Editing a nanobody against a DUF192 domain-containing protein

The target, a DUF192 domain-containing protein from Elusimicrobiota: MKCTLKRTGEVLAKEVEIANTYFTRLKGLMFRRGLEPGKGLLLDPCPQIHTCFMRFNIDAVFFNKDGLVLYVAEQMKPWRFGRFVRGSRYTLELPGGTLAGRVKKGDEVLLS

The starting nanobody, numbered sequentially along the chain: QVQLQESGGGLVQAGGSLRLSCAASGSISSINAMGWYRQAPGKEREFVATIPWDGDDNYADSVKGRFTISRDNAKNTVYLQMNSLKPEDTAVYYCAVFVLYFGGELTLDVYWGQGTQVTVSS

Structure prediction before any mutation:
């Protein structure tokens, strides 16, 4: 599965892993040494994230069931608690620096 | 259950030092990390430092080189040595304890202390 920014056609992640159980969502990217470029983790459902026990920075895109981006956190450092994002169904976690300002609230993303 | 007792806060002049302590009791065998967060009036709680059981100490950029986190395993106590204190370090400092459970599903619980006031005067 990949994730694409609708406005520009840019591929945000070529290979998206899905975390749709309580265990996989809570575990997330904890304890991993990194996340390869072009890879992402989709948390479903997920209105809030944390980075406790993480070893690297991430970018995170929060969007609703229709792909509307509600919030973006770039370069989120380990040991942080994210905000609750009202209306968010999904969170896509990417390697830190992947977004580089290209995705904003109000953009649309496509999962394919 | 984990209970936390913080101590060591107070009033200090800029350039001074303080040492915070946080003693954990109760279900301490399940602790996976301990750390410090702080909150200044009108601001959100922010990360200061952590010491995980497996891994390296972590520090916020604003305190790196000035603060040192350490742990006494025998006493289940975490310390924060704060040197070269600045007025912007003024906040309530909260001890945090991170507990992971693997009882059929992974669970993360975070326990917070009551906080200890640190005030750095110019």

All structures and effects on binding described here are computed predictions, not measurements.

1. The first candidate is A33M+N58D+T107L. The binder's Ala33 (CDR1) sits against the target's Phe53 and Trp79, Asn58 (CDR2) against Trp79, and Thr107 (CDR3) grazes Tyr22 and Leu26. If these edits were the only difference from the starting design, would predicted binding remain the same? No, it would fall sharply, leaving no reliable binding arrangement. Methionine may crowd a space that suits alanine, though the other edits could also be responsible.

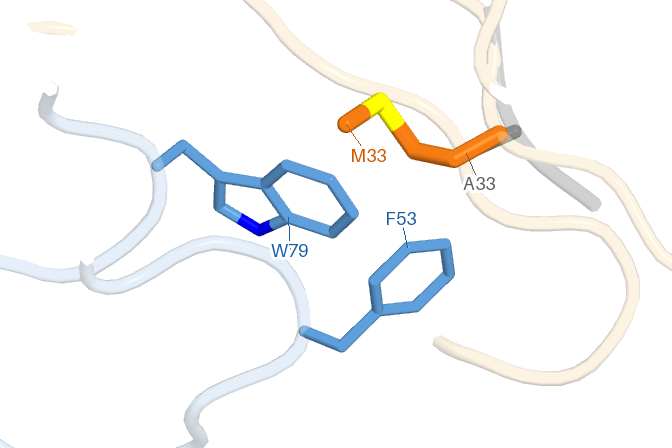
A33M near the target's Phe53 and Trp79, overlaid on the earlier pose, with the old side chain gray, the new one orange and target residues blue. Here and below, any dashes link polar atoms that lie close in one sampled model; some don't hold up in repeat predictions, and the text doesn't count them.

2. In P52E+L106N, the binder's Pro52 (CDR2) starts out against the target's Trp79, and Leu106 (CDR3) against helix residues Phe23, Leu26 and Lys27. Is this variant predicted to hold the target more tightly? Seemingly yes, and it becomes the running best. Glu52 keeps Trp79, adds Phe53 and forms a salt bridge with the target's Arg55. Asn106 lies against Tyr22 and Leu26, while the binder's Phe102 gains Phe23 and Leu26, and its Leu108 gains Cys52. Both the charge pair and the repacked CDR3 may help.

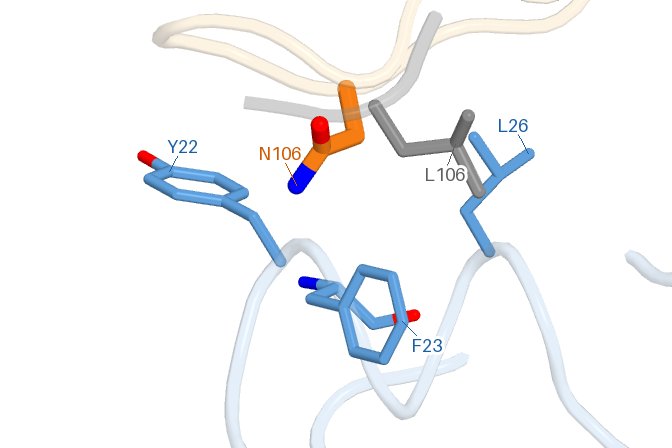
L106N beside the target's Tyr22, Phe23 and Leu26, with the old binder overlaid on the new pose.

3. A33N+N106V alters the binder's Ala33, next to the target's Phe53 and Trp79, and Asn106, next to Tyr22 and Leu26. What is the predicted impact on binding strength? It drops steeply, and the binder finds no convincing placement. Both larger replacements for Ala33 have now fared badly, suggesting little room beside those rings, although neither came alone.

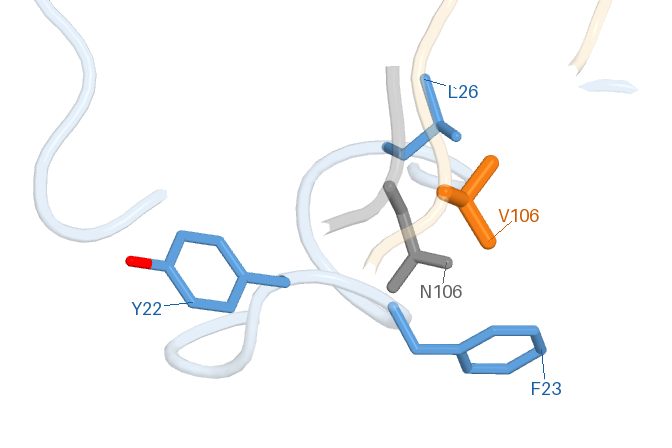
N106V near the target's Tyr22, Phe23 and Leu26, overlaid on the earlier pose.

4. E105H+N106L changes two CDR3 residues: Glu105, which touches the target's Tyr22, and Asn106, which touches Tyr22 and Leu26. How should this affect complex formation? It is predicted to be disfavoured. His105 keeps Tyr22, and Leu106 returns to Phe23, Leu26 and Lys27. However, the binder's Phe102 loses Phe23 and Leu26, and its Glu52 loses Phe53. Leucine may compete with Phe102 for the same helix surface.

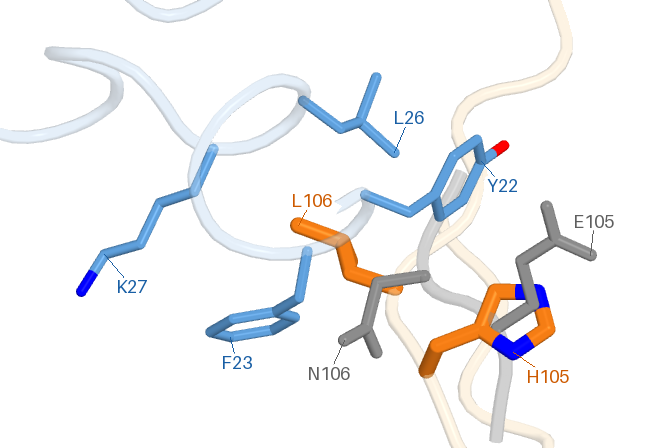
N106L and E105H beside the target's Tyr22, Phe23, Leu26 and Lys27, with the old binder overlaid on the new pose.

5. D54G+D56R edits CDR2, where Asp54 has no lasting target contact and Asp56 forms a salt bridge with the target's Arg55. In which direction, if any, does predicted binding move? Upward, making this the running best. The binder's Arg56 lies against Arg55 despite their like charges, so simple charge pairing does not explain the gain. Arginines can stack their flat ends, and glycine may relax the loop, but both ideas are conjecture.

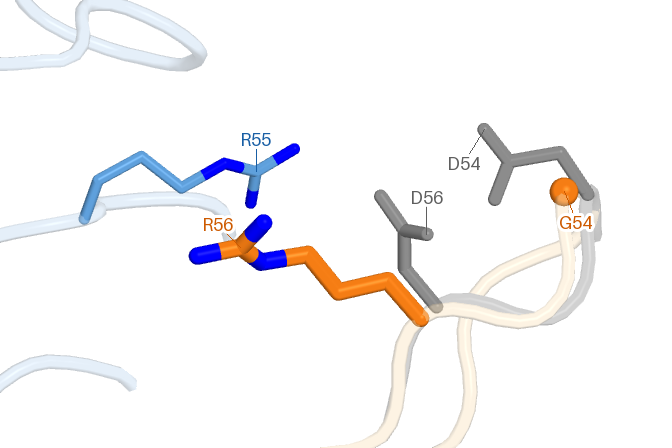
D56R and D54G with the target's Arg55.

6. With N58T+F102L, the residues replaced are the binder's Asn58, against the target's Trp79, and Phe102, against Phe23 and Leu26. Does this cost anything in predicted binding? Yes, some is lost. Thr58 still meets Trp79, but Leu102 only brushes Leu26 and misses Phe23. The likelier cause is that leucine cannot cover the helix as an aromatic ring does.

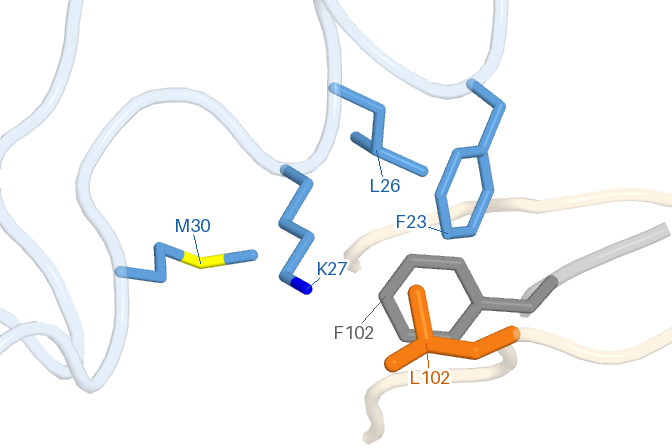
F102L near the target's Phe23, Leu26, Lys27 and Met30.

7. F98Y+T107F changes CDR3's Phe98, nestled among the target's Cys52, Phe53, Trp79 and Phe81, and Thr107, which skims Leu26. If these were the only differences from the running best, would predicted binding remain the same? No, it would decrease greatly. Tyr98 loses Phe81. Phe107 settles on Tyr22 and Leu26, while the binder's Leu100, Phe102 and Asn106 lose Met30, Leu26 and Tyr22 respectively. The hydroxyl may suit this hydrophobic patch poorly, or the ring at 107 may displace its neighbours.

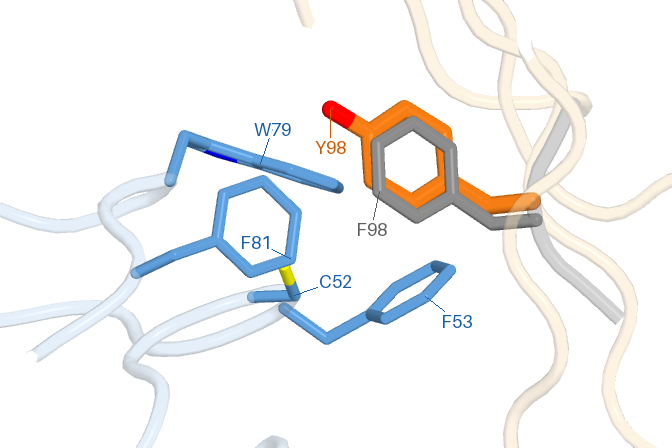
F98Y among the target's Cys52, Phe53, Trp79 and Phe81.

8. R56D+N106L restores two starting residues, replacing the binder's Arg56, against the target's Arg55, and Asn106, now against Tyr22, Phe23 and Leu26. Is this variant predicted to grip more tightly? Seemingly not; its grip loosens considerably. Asp56 regains its salt bridge and Leu106 its helix contacts, but the binder's Phe102 again loses Phe23 and Leu26. This repeat strengthens the inference that leucine at 106 excludes Phe102, though losing Arg56 may contribute.

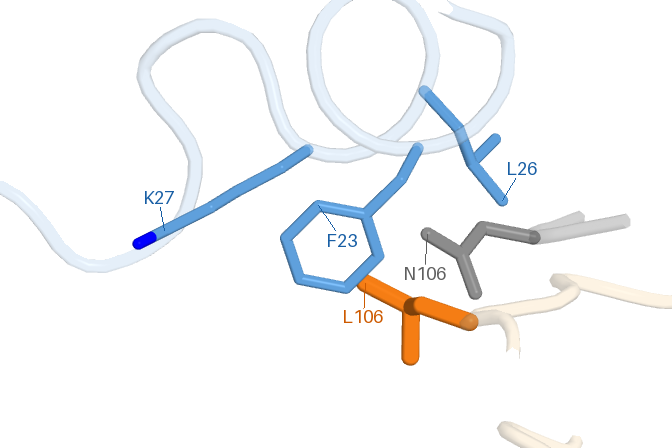
N106L beside the target's Phe23, Leu26 and Lys27, with the old binder overlaid on the new pose.

9. T50K+R56L replaces CDR2's Thr50, which rests on and hydrogen-bonds to the target's Trp79, and Arg56, which lies along Arg55. What happens to predicted binding strength? It falls a long way, with no dependable model of the complex. A long, charged lysine probably cannot reproduce threonine's close fit to Trp79, but the effect of Leu56 cannot be separated.

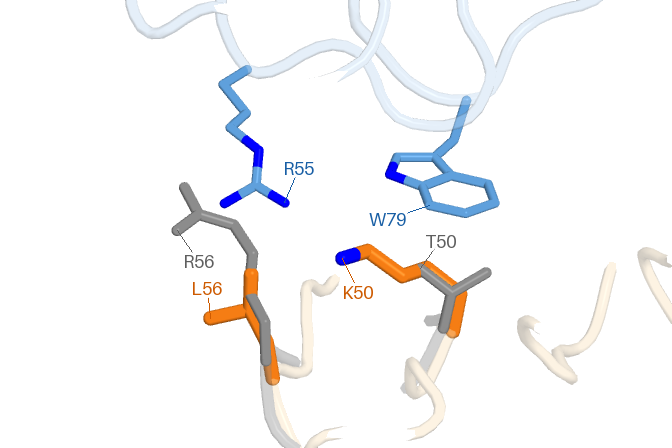
T50K and R56L with the target's Arg55 and Trp79.

10. E52Y+G104R involves the binder's Glu52, which touches the target's Phe53 and Trp79 and pairs with Arg55, and CDR3's Gly104, which just reaches Tyr22. What outcome is expected for complex formation? It is predicted to be strongly disfavoured, and the binder's position becomes uncertain. Tyrosine cannot form the salt bridge and may be too bulky, while arginine could restrict the loop at 104.

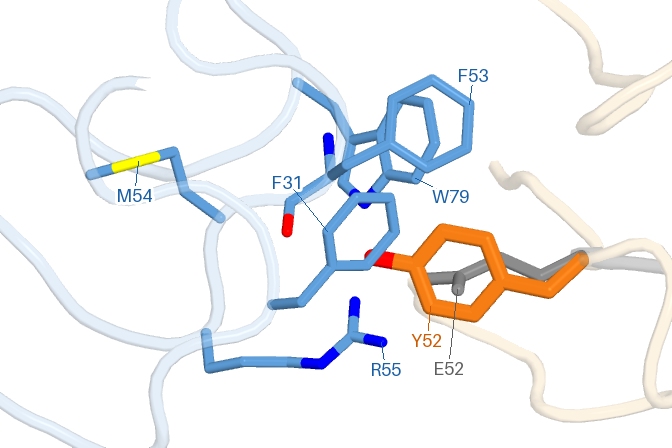
E52Y near the target's Phe31, Phe53, Arg55 and Trp79, overlaid on the earlier pose.

11. L100M+L108Q replaces two CDR3 leucines. Leu100 contacts the target's Met30, Phe31 and Phe53, and Leu108 contacts His50 and Cys52. Which way, if either, does predicted binding shift? Steeply downward. Met100 keeps only Met30, and Gln108 has no persistent partner. Branched hydrophobic side chains seem to fill these sites better than flexible methionine or polar glutamine.

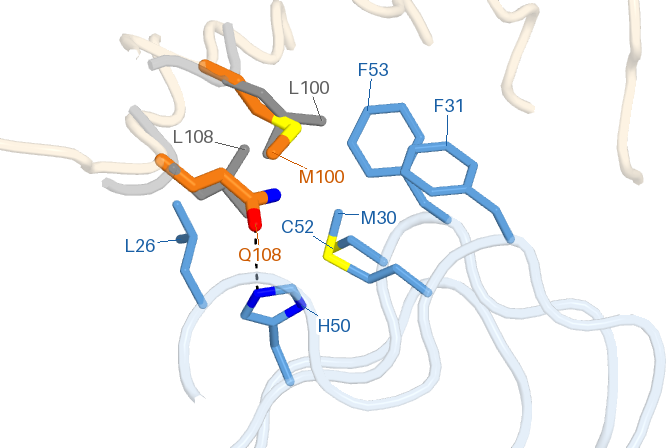
L100M and L108Q near the target's Met30, Phe31, His50, Cys52 and Phe53.

12. E52K+L108I revisits the binder's Glu52, paired with the target's Arg55 beside Phe53 and Trp79, and Leu108, against His50 and Cys52. Is there a cost in predicted binding? Yes, a heavy one, and no trustworthy arrangement emerges. Lysine would put a positive charge near both the target's Arg55 and the binder's Arg56. Repulsion is plausible, although isoleucine's different branching may also matter.

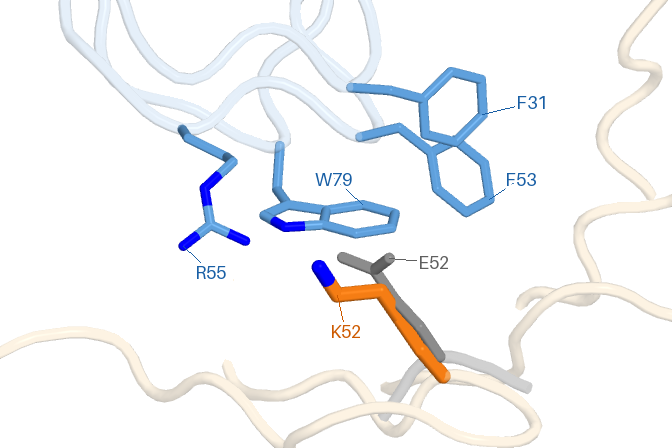
E52K near the target's Phe31, Phe53, Arg55 and Trp79.

13. In N32D+Y101D+V110I, CDR1's Asn32 begins against the target's Phe53, while CDR3's Tyr101 grazes Leu26 and Val110 rests on Phe81. With only these differences from the running best, would predicted binding stay the same? No, it would increase, and all three edits carry forward. Each new residue keeps the same partner. The binder's Phe102 adds Lys27 and Phe31, though its Phe98 loses Phe81 and Asn106 loses Leu26. A better-seated Phe102 or isoleucine's extra bulk may help, but no single edit can be credited.

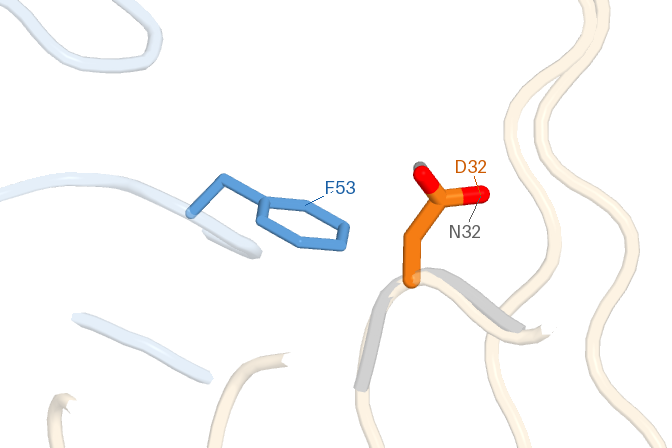
N32D beside the target's Phe53.

14. W53S+D109N alters the binder's Trp53 (CDR2) and Asp109 (CDR3), neither in regular contact with the target. Is this variant predicted to hold on more tightly? Seemingly not; its grip loosens. Neither new residue engages the target, and the binder's Phe102 trades Phe31 for Met30. An indirect effect on loop shape is possible, but the contacts offer no clear explanation.

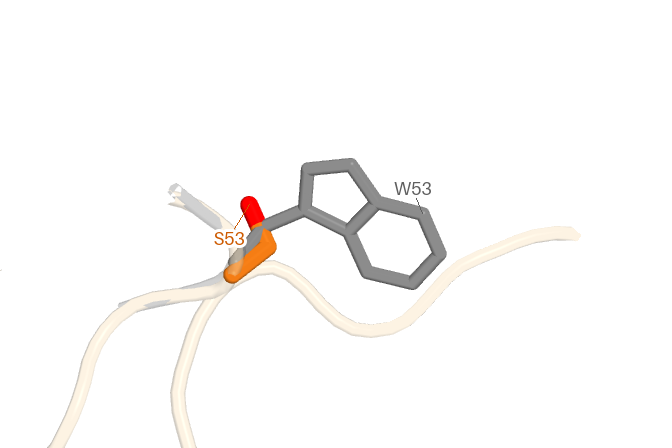
W53S, with no target residue close enough to draw.

15. D32S+F102W+T107V changes the binder's Asp32, against the target's Phe53; Phe102, against Phe23, Leu26, Lys27 and Phe31; and Thr107, at the edge of Leu26. What is the predicted impact on binding strength? It decreases greatly. Ser32 keeps Phe53, while Trp102 loses Leu26 and Val107 packs against it. As in candidate 7, the binder's Leu100 loses Met30 and Asn106 loses Tyr22. A more hydrophobic residue at 107 may disturb the loop, or tryptophan may be oversized.

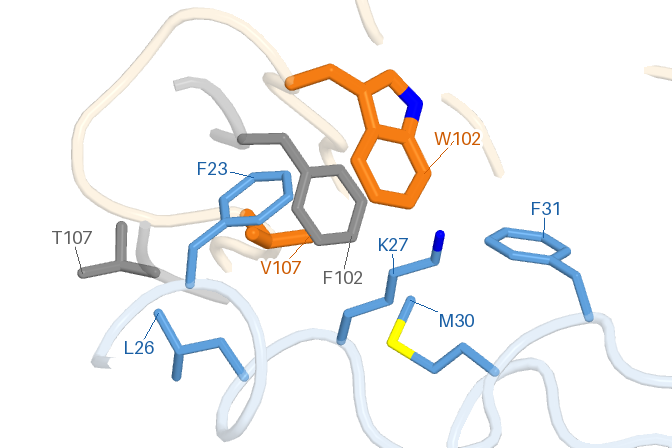
F102W and T107V near the target's Phe23, Leu26, Lys27, Met30 and Phe31.

16. S30R+D109N edits the binder's Ser30 (CDR1) and Asp109, both without stable target contacts. How should complex formation respond? It is predicted to be essentially unaffected, so the running best stays. Both replacements remain clear of the target, which probably explains the tolerance. The binder's Phe102 loses Phe31, suggesting that this loss alone does not account for candidate 14.

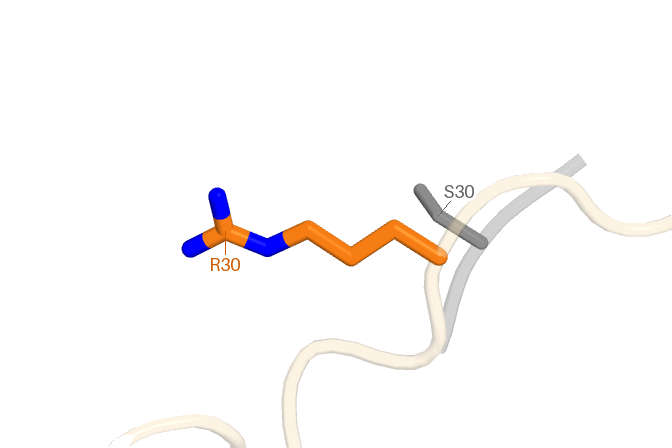
S30R, with no target residue near enough to show.

17. W53S+G104E changes the binder's Trp53 and Gly104, neither of which now touches the target consistently. In which direction, if any, does predicted binding move? It stays about level, and the edits are not kept. Neither replacement finds a partner. W53S and D109N each appear tolerable in other pairings, so their joint decline in candidate 14 remains unexplained.

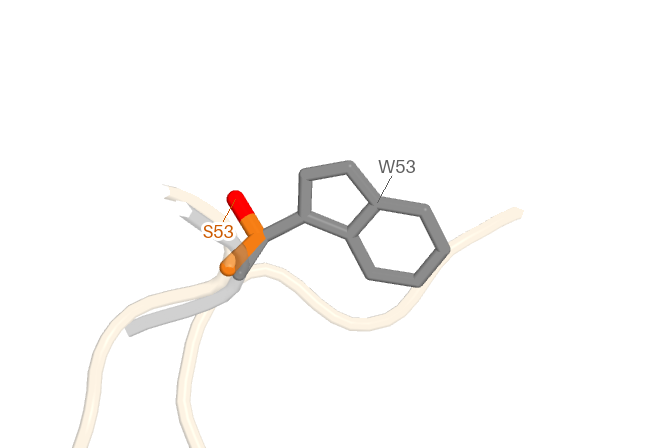
W53S, with no target residue within drawing range.

The best design overall is candidate 13, which carries N32D+P52E+D54G+D56R+Y101D+L106N+V110I and is predicted to bind far better than the start.

Its sequence: QVQLQESGGGLVQAGGSLRLSCAASGSISSIDAMGWYRQAPGKEREFVATIEWGGRDNYADSVKGRFTISRDNAKNTVYLQMNSLKPEDTAVYYCAVFVLDFGGENTLDIYWGQGTQVTVSS

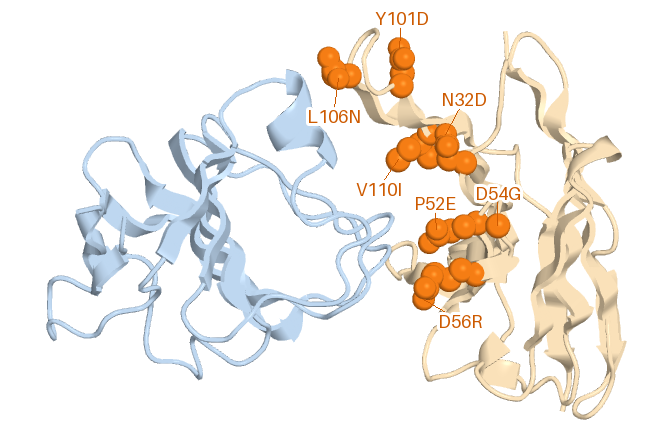
The whole final complex, with the target pale blue, the binder pale orange and side chains that differ from the start as orange spheres.

Because every candidate combines edits, preferences at single positions are inferences. The predictions favour a close fit around the target's aromatic loop residues Phe53, Trp79 and Phe81. The binder supplies a small Ala33, a hydrogen-bonding Thr50 and a hydrophobic Phe98, with Ile110 and framework Trp112 on Phe81. Framework Tyr37 hydrogen-bonds to the backbone of Trp79, and Phe47 covers Trp79 and Arg80, though neither binder residue was varied. Leucines at 100 and 108 suit the neighbouring surface, meeting Met30 and Phe53, and His50 and Cys52, respectively.

On the target's helix, the predictions favour phenylalanine at binder position 102, spanning Phe23, Leu26 and Lys27, with a polar Asn106 leaving it room. Near the target's Arg55 they favour Glu52 as the salt-bridge partner, accompanied by Gly54 and Arg56, while framework Asp61 pairs with the target's Lys77.

They weigh against larger residues at binder positions 33 and 50, tyrosine or lysine at 52, tyrosine at 98, and replacing Leu100, Phe102 or Leu108. Hydrophobic replacements at 106 and 107 also appear best avoided, since contacts gained there seem to come at their neighbours' expense.